Side-chain changes in a minibinder against ribosome hibernation promoting factor

The binder covered a β-sheet face of ribosome hibernation promoting factor from Betaproteobacteria and reached onto a neighbouring helix. This surface mixed polar and charged side chains with a few hydrophobic ones.

Target sequence: MKIIIHGHHLEVTAAIKAHLNDKLELIKKHFHEIIQINVSLLVDKTQEKEHRQTAELSIHILGKDLFSQAHHQDLYLAIDAAVQKLDKQILKLKERTKNHHLPLHPKHKLDNFAGLNL

Starting binder, 75 residues: SDEALSLYLQALFTYFVIAYRYYKRGEELTPKRLRDGLERLRGSISPEVAEIALRNAAEFAAKFEEAMAFQAANQ

In silico complex, binder last:
């Protein structure tokens, strides 16, 4: 599993990384195999002060791509809100897969010829 | 390879980030708007990620629509 964090117009400090990793622990506890989590953190100075901090997240699970975004005045609160929105979507996926056999091979890279467009 | 898959998924995410800005306003993501968005992110993404997003834009548009439909159904 990979976690990719990008900052745009802000420095991604060790404190920010620690906060984000702590919040992602809930997501990591799900039964689905997570291939990659992508995070974008940015300050949009064209927004009102109350909405300048933005957290955008995606998670790639076998056969599904989920996305969330949140804005707040405080970056840590934007992260918390975006993670909470993403967690709700993951829990819904878990409910749909309840009592189903999940393939044990979906974590395979898909790198042979599945990436002809890559 | 894990690296090729990671770049692909970063490109998909980059596409989502750009597309969502227009989606929230009820606006369409045109090829020009995609290129403009990728240029604004030049310092944050590799040239390879930008190229993959451009090359796969039609596929990524379909994936974005599915992701937004799922988000709306679960909010």
């Amino acid at each position: 599993m990979k976690i990719i964090i990008h900052g745009h117009h802000l420095e991604v400090t060790a404190a920010i990384k620690a906060h984000l990793n702590d919040k992602l622990e809930l997501i990591k506890k799900h039964f689905h195999e997570i291939i990659q989590i992508n995070v974008s953190l940015l300050v949009d100075k064209t927004q009102e002060k109350e909405h300048r901090q933005t957290a955008e997240l995606s998670i790639h699970i076998l056969g599904k791509d989920l996305f969330s975004q949140a804005h707040h005045q405080d970056l840590y609160l934007a992260i918390d809100a975006a993670v909470q929105k993403l967690d709700k979507q993951i829990l819904k996926l878990k409910e749909r897969t309840k009592n189903h056999h999940l393939p044990l091979h979906p974590k395979h890279k898909l790198d042979n010829f599945a990436g002809l467009n890559l | 390879s894990d690296e090729a898959l990671s770049l692909y998924l970063q490109a998909l995410f980059t596409y989502f980030v750009i597309a969502y800005r227009y989606y929230k306003r009820g606006e369409e993501l045109t090829p020009k708007r995609l290129r403009d968005g990728l240029e604004r992110l030049r310092g944050s993404i590799s040239p390879e990620v930008a190229e993959i997003a451009l090359r796969n834009a039609a596929e990524f548009a379909a994936k974005f629509e599915e992701a937004m439909a799922f988000q709306a159904a679960n909010q």

All structures and outcomes were computed rather than measured, with each effect judged by comparing scores for predicted interfaces. Each candidate was made from and compared with the reference, meaning the best design so far, and its changes were dropped unless it became the new reference.

Changing Ala4 to Glu and Tyr8 to Phe in the first helix gave a poorer predicted binder. Neither position had held a steady contact. Phe8 now lay against target Phe113 and Leu116, but hydrogen bonds from binder Ser6 and Gln71 to target Gln36 and Phe67 were lost. Extra hydrophobic contact did not ensure a better interface.

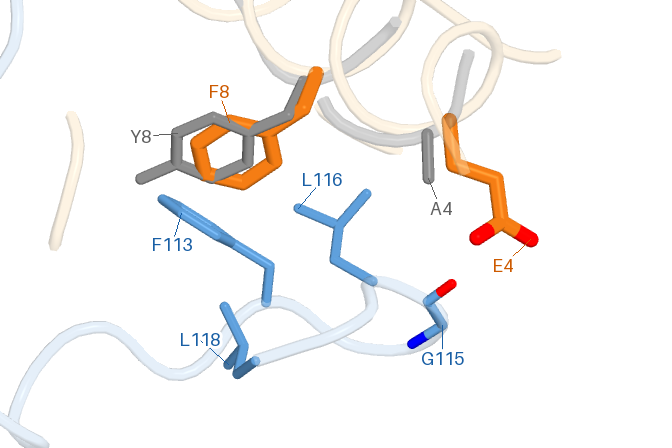
Tyr8 to Phe and Ala4 to Glu, old side chains gray and new ones orange, with target Phe113 and Leu116 in blue. In every panel, a dashed line is a polar contact in that particular model; the text counts only contacts that most of the models share.

Tyr8 to Gln with Arg55 to Pro was far inferior by the score. The binder could no longer be placed reliably. Arg55 had only grazed the end of the target chain, so proline may have disturbed the third helix, though its effect was not isolated.

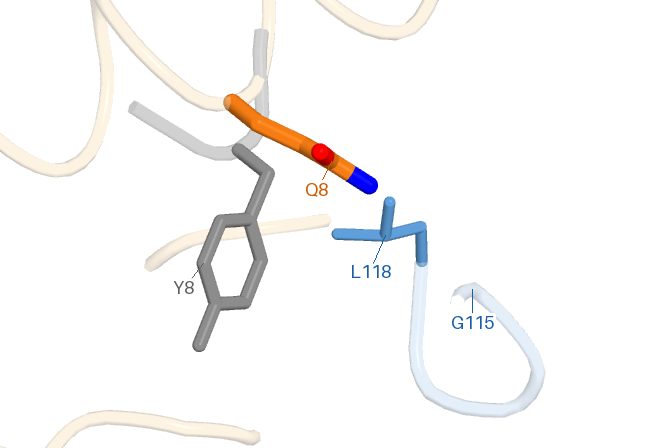
Tyr8 to Gln, overlaid on the reference pose, near target Gly115 and Leu118.

Glu3 to Ile with Phe70 to Tyr was expected to reduce affinity sharply. No convincing complex emerged. Glu3 had formed a salt bridge with target Lys2, while Phe70, in the third helix, had nestled among target residues including Leu66, Lys92 and Leu93. Either losing the charge pair or burying a hydroxyl could have been responsible.

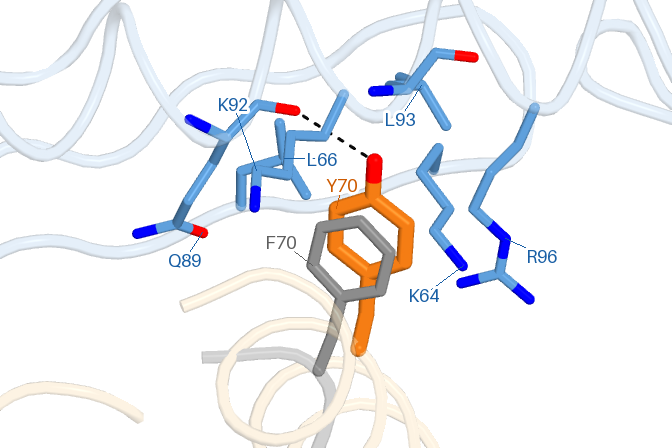
Phe70 to Tyr among target Leu66, Gln89, Lys92 and Leu93.

Leu5 to Asp left predicted binding about the same. This first-helix leucine had only brushed target Ile35, and aspartate made no lasting contact. The pose shifted, moving binder Phe13 from target Val39 and Ser40 toward Ile59 and His60 at no evident cost.

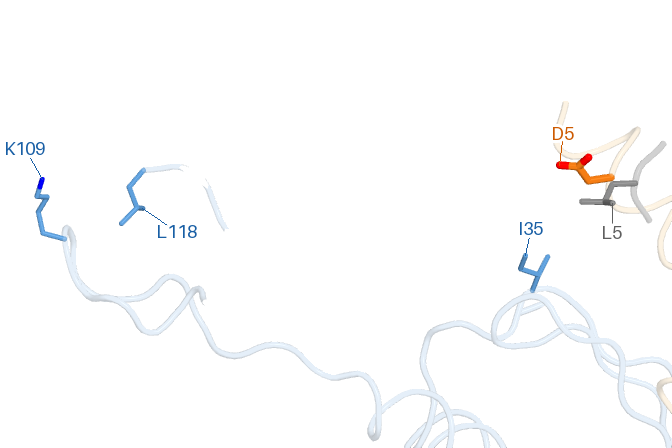
Leu5 to Asp near target Ile35, Lys109 and Leu118.

Tyr20 to Glu made a much poorer predicted binder. The tyrosine, on the first helix, had rested against target Phe67 and Gln69, and without it the pose became uncertain. A charged carboxylate was probably a poor substitute for a ring beside phenylalanine.

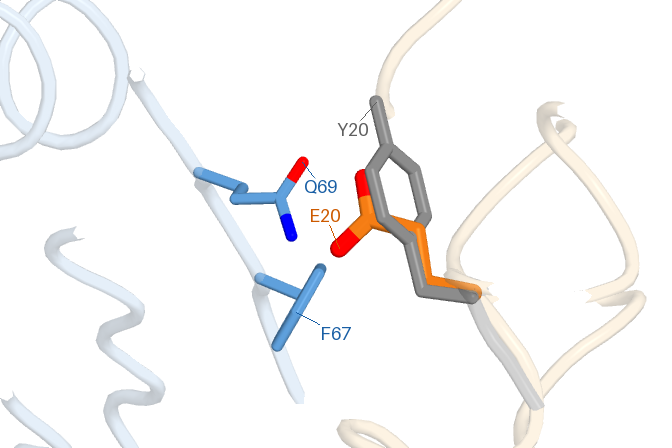
Tyr20 to Glu, overlaid on the reference pose, beside target Phe67 and Gln69.

Phe70 to Glu was far inferior by the score, and no dependable pose remained. The nearby target Lys64, Lys92 and Arg96 might seem to invite an acid. However, their long carbon chains, together with Leu66 and Leu93, appeared to form a site suited to hydrophobic packing.

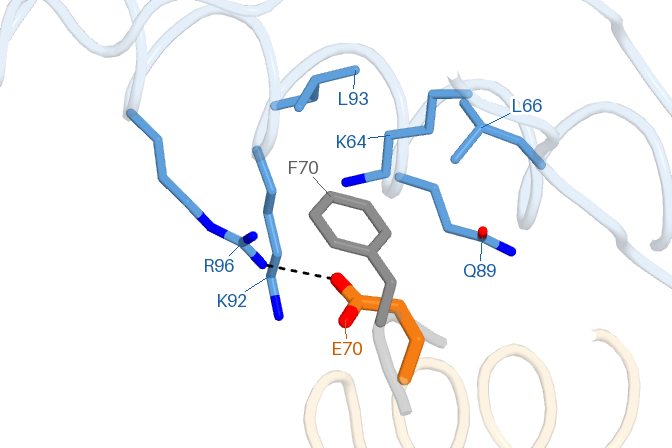
Phe70 to Glu among target Lys64, Leu66, Lys92, Leu93 and Arg96.

Pairing Asn56 to Thr with Gln71 to Leu was expected to reduce affinity greatly. The binder's placement became unreliable. Leucine could not reproduce the hydrogen bond from Gln71 to the backbone of target Phe67. Asn56 had no steady contact, but a β-branched threonine might also have weakened the third helix.

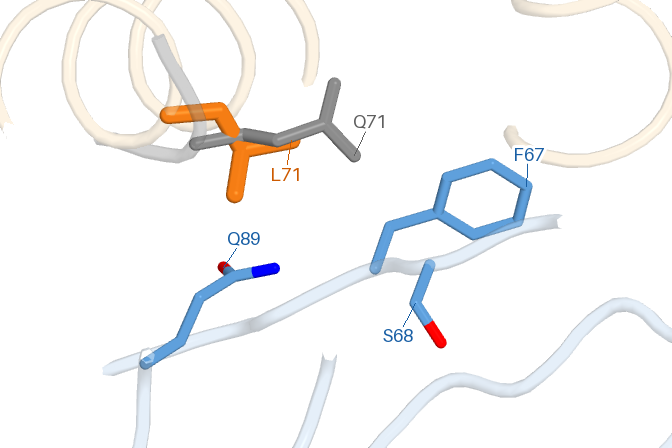
Gln71 to Leu, overlaid on the reference pose, near target Phe67, Ser68 and Gln89.

Asn74 to Glu was about level by the score. This position near the binder's end lost its contact with target Lys92, while the backbone of binder Phe70 gained a hydrogen bond to that lysine, perhaps compensating.

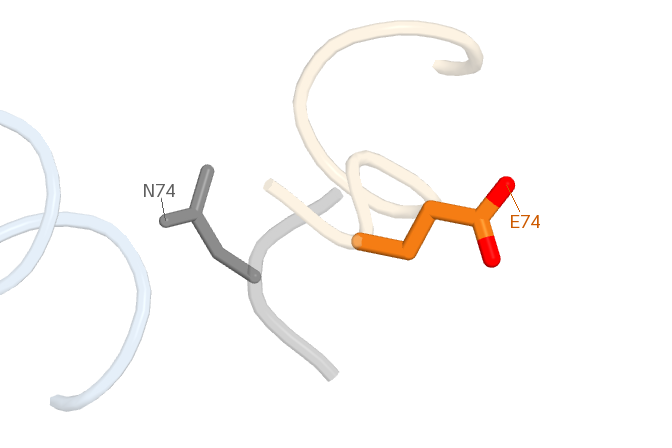
Asn74 to Glu, with the old binder overlaid on the new pose and no target residue close enough to draw.

Asp2 to Leu with Lys63 to Met produced a far poorer predicted binder, with no trustworthy pose. Asp2 had made a backbone hydrogen bond to target Lys2, and Lys63 a salt bridge to target Asp65. Two charges became hydrophobic groups at once, so neither change could be blamed alone.

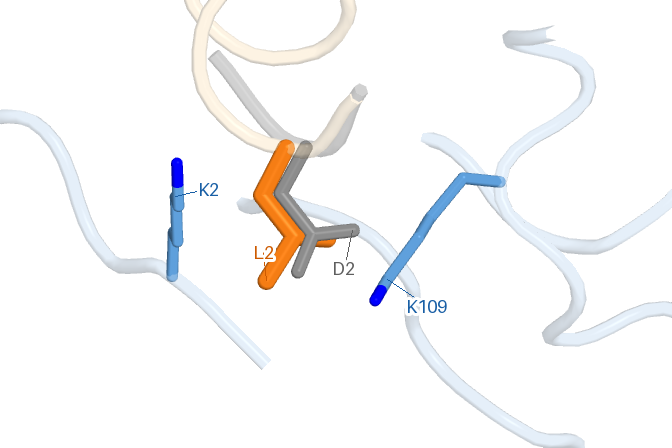
Asp2 to Leu, overlaid on the reference pose, near target Lys2 and Lys109.

The candidate with Leu5 to Met and Ser44 to Tyr was inferior by the score. Met5 made no steady contact. Ser44, in a binder loop, had hydrogen-bonded to target His6, Gly7 and His8, whereas tyrosine merely leaned on the last two. A small polar residue probably fitted this strand better.

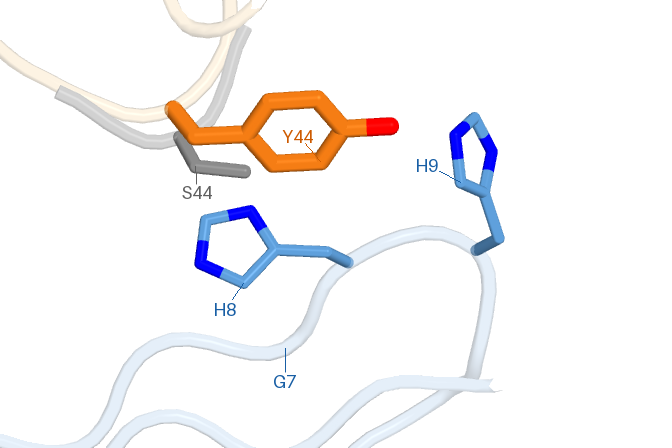
Ser44 to Tyr beside target Gly7, His8 and His9.

Leu5 to Glu with Phe13 to Asn was expected to enhance affinity and became the reference. Phe13, in the first helix, had covered a largely polar patch including target Asn38, Ser40, Glu56 and Ser58. Asparagine covered less but hydrogen-bonded to both serines, plausibly satisfying hydroxyls that the ring could not. Glu5 also settled against target Ile35, and binder Gln10 gained a hydrogen bond to target His6, so the credit could not be assigned to one change.

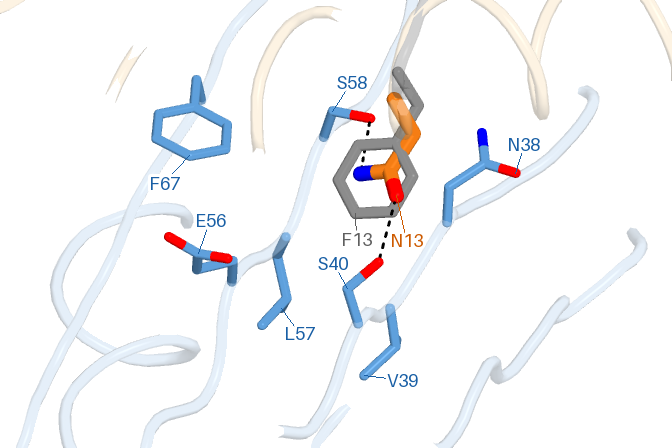
Phe13 to Asn over target Asn38, Ser40, Glu56 and Ser58.

Asn13 to Glu with Leu41 to Asn was far inferior by the score. No reliable complex was predicted. Glutamate may have disrupted the serine hydrogen bonds or been repelled by target Glu56, while the second-helix change removed a leucine that had rested on target His8.

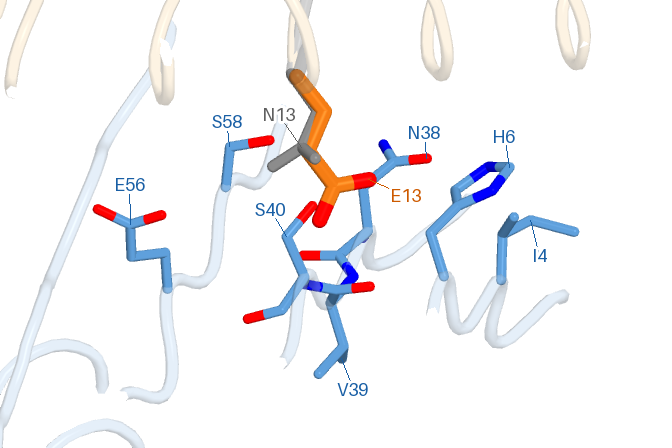
Asn13 to Glu, overlaid on the reference pose, near target Ser40, Glu56 and Ser58.

Glu5 to Ala with Ala62 to Pro gave a better predicted binder, and both were carried into the new reference. Neither new residue held a target contact, so direct interactions did not explain the gain. Elsewhere, binder Leu9 regained target His60 and binder Gln71 hydrogen-bonded to target Gln69, while some other contacts lapsed, suggesting an adjustment in how the helices sat.

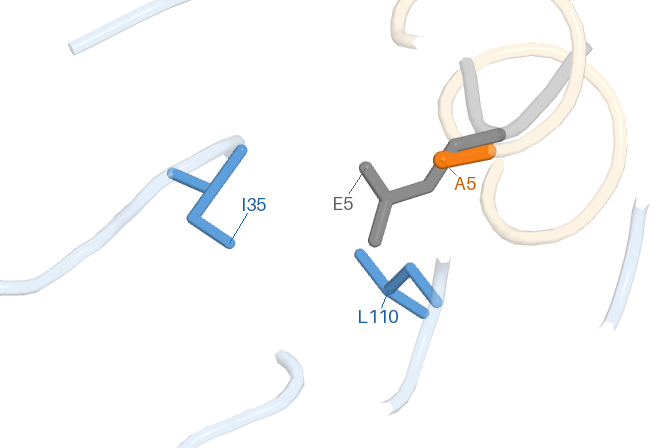
Glu5 to Ala near target Ile35 and Leu110.

Asn13 to His was superior by the score and became the reference. Histidine kept the hydrogen bonds to target Ser40 and Ser58 and added packing against Val39 and Leu57. As the only change, it accounted for the gain, probably by combining the polarity of asparagine with some of the original ring's coverage.

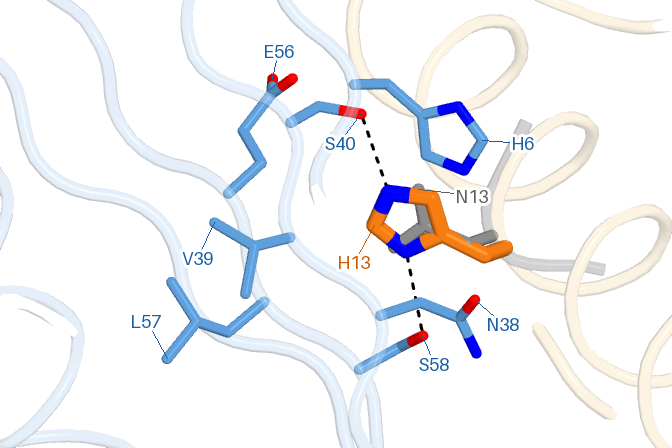
Asn13 to His over target Val39, Ser40, Leu57 and Ser58.

Val17 to Phe with Phe70 to Leu left expected affinity essentially unchanged. Position 17 exchanged contact with target Glu56 for His8, Ser40 and Leu42. Leu70 kept target Leu66 but no longer reached the target helix. A gain at one site may have offset a loss at the other, or both changes may have been neutral.

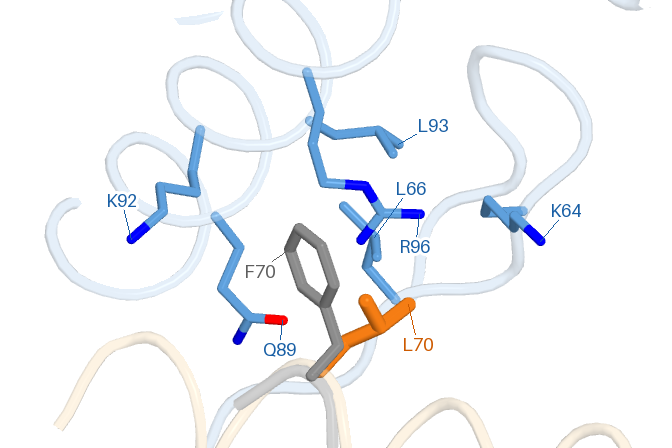
Phe70 to Leu with target Leu66, Gln89, Lys92 and Leu93.

Ile45 to Thr with Lys63 to Asn yielded a comparable predicted binder. Ile45, in the loop, had scarcely reached target His6. Asn63 gave up the salt bridge to target Asp65, suggesting that it was dispensable, although new contacts from binder Tyr8 to target His108 and Leu110 may have compensated.

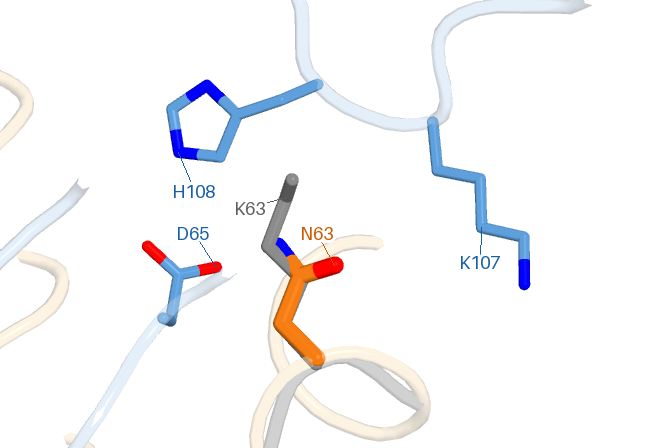
Lys63 to Asn, with the old binder overlaid on the new pose, near target Asp65, Lys107 and His108.

Ser6 to Glu made little difference by the score. Glutamate retained the backbone hydrogen bond to target Gln36 but traded the side-chain bond for a salt bridge with target Lys2, apparently an even exchange.

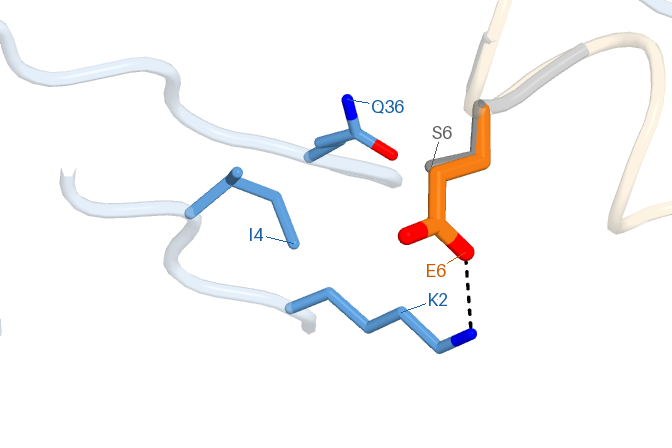
Ser6 to Glu, with the old binder overlaid on the new pose, near target Lys2, Ile4 and Gln36.

With Phe64 to Trp, predicted affinity stayed about the same. Either ring lay against target Phe67 from the third helix. Hydrogen bonds gained by binder Tyr20 and Gln71 brought no clear advantage.

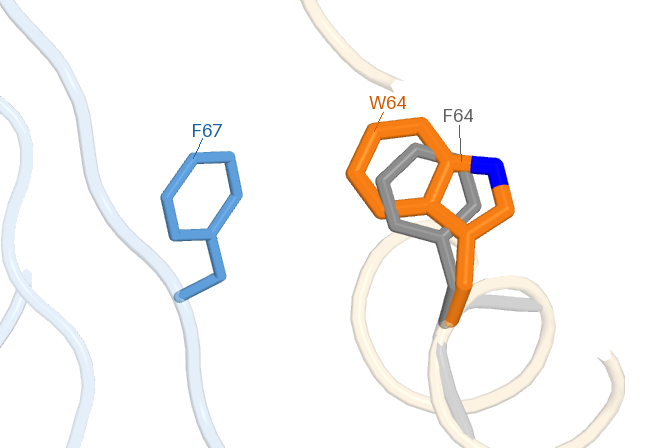
Phe64 to Trp, with the old binder overlaid on the new pose, beside target Phe67.

Tyr20 to Glu with Phe70 to Tyr made a much poorer predicted binder that could not be placed with confidence. Both changes added polarity where rings had packed, at target Phe67 and around target Leu66 and Leu93. Glu20 alone had already been very damaging, so the cost of Tyr70 remained unresolved.

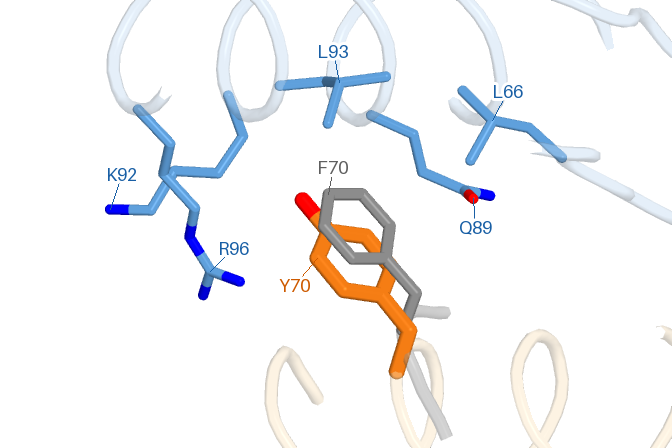
Phe70 to Tyr, overlaid on the reference pose, among target Leu66, Lys92 and Leu93.

The best design overall carried Leu5 to Ala, Phe13 to His and Ala62 to Pro. It was a far better predicted binder than the start, with a confidently modelled interface.

Final sequence: SDEAASLYLQALHTYFVIAYRYYKRGEELTPKRLRDGLERLRGSISPEVAEIALRNAAEFAPKFEEAMAFQAANQ

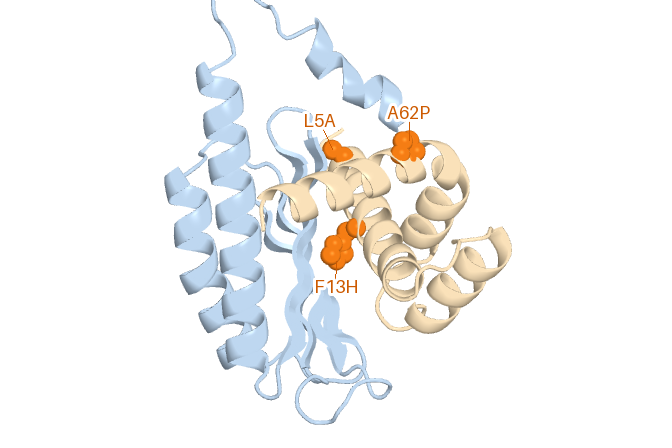
The final complex, with the target pale blue, the binder pale orange and side chains that differ from the start as orange spheres.

The predictions favored a binder that met the polar patch of the sheet with hydrogen bonds and its surroundings with packing. Binder position 13 did best with histidine against target Ser40 and Ser58. Position 20 favored an aromatic ring over an acid beside target Phe67, and position 70 a hydrophobic side chain by target Leu66, with leucine tolerated alongside Phe17. Paired changes gave weaker support for keeping a small hydrogen-bonding residue at 44, glutamine at 71, and alanine at 5 together with proline at 62. Binder positions 6, 64 and 74 allowed some variation. The predictions argued most clearly against glutamate at 20 or 70, and more tentatively against glutamate at 13, a bulky ring at 44 and proline at 55.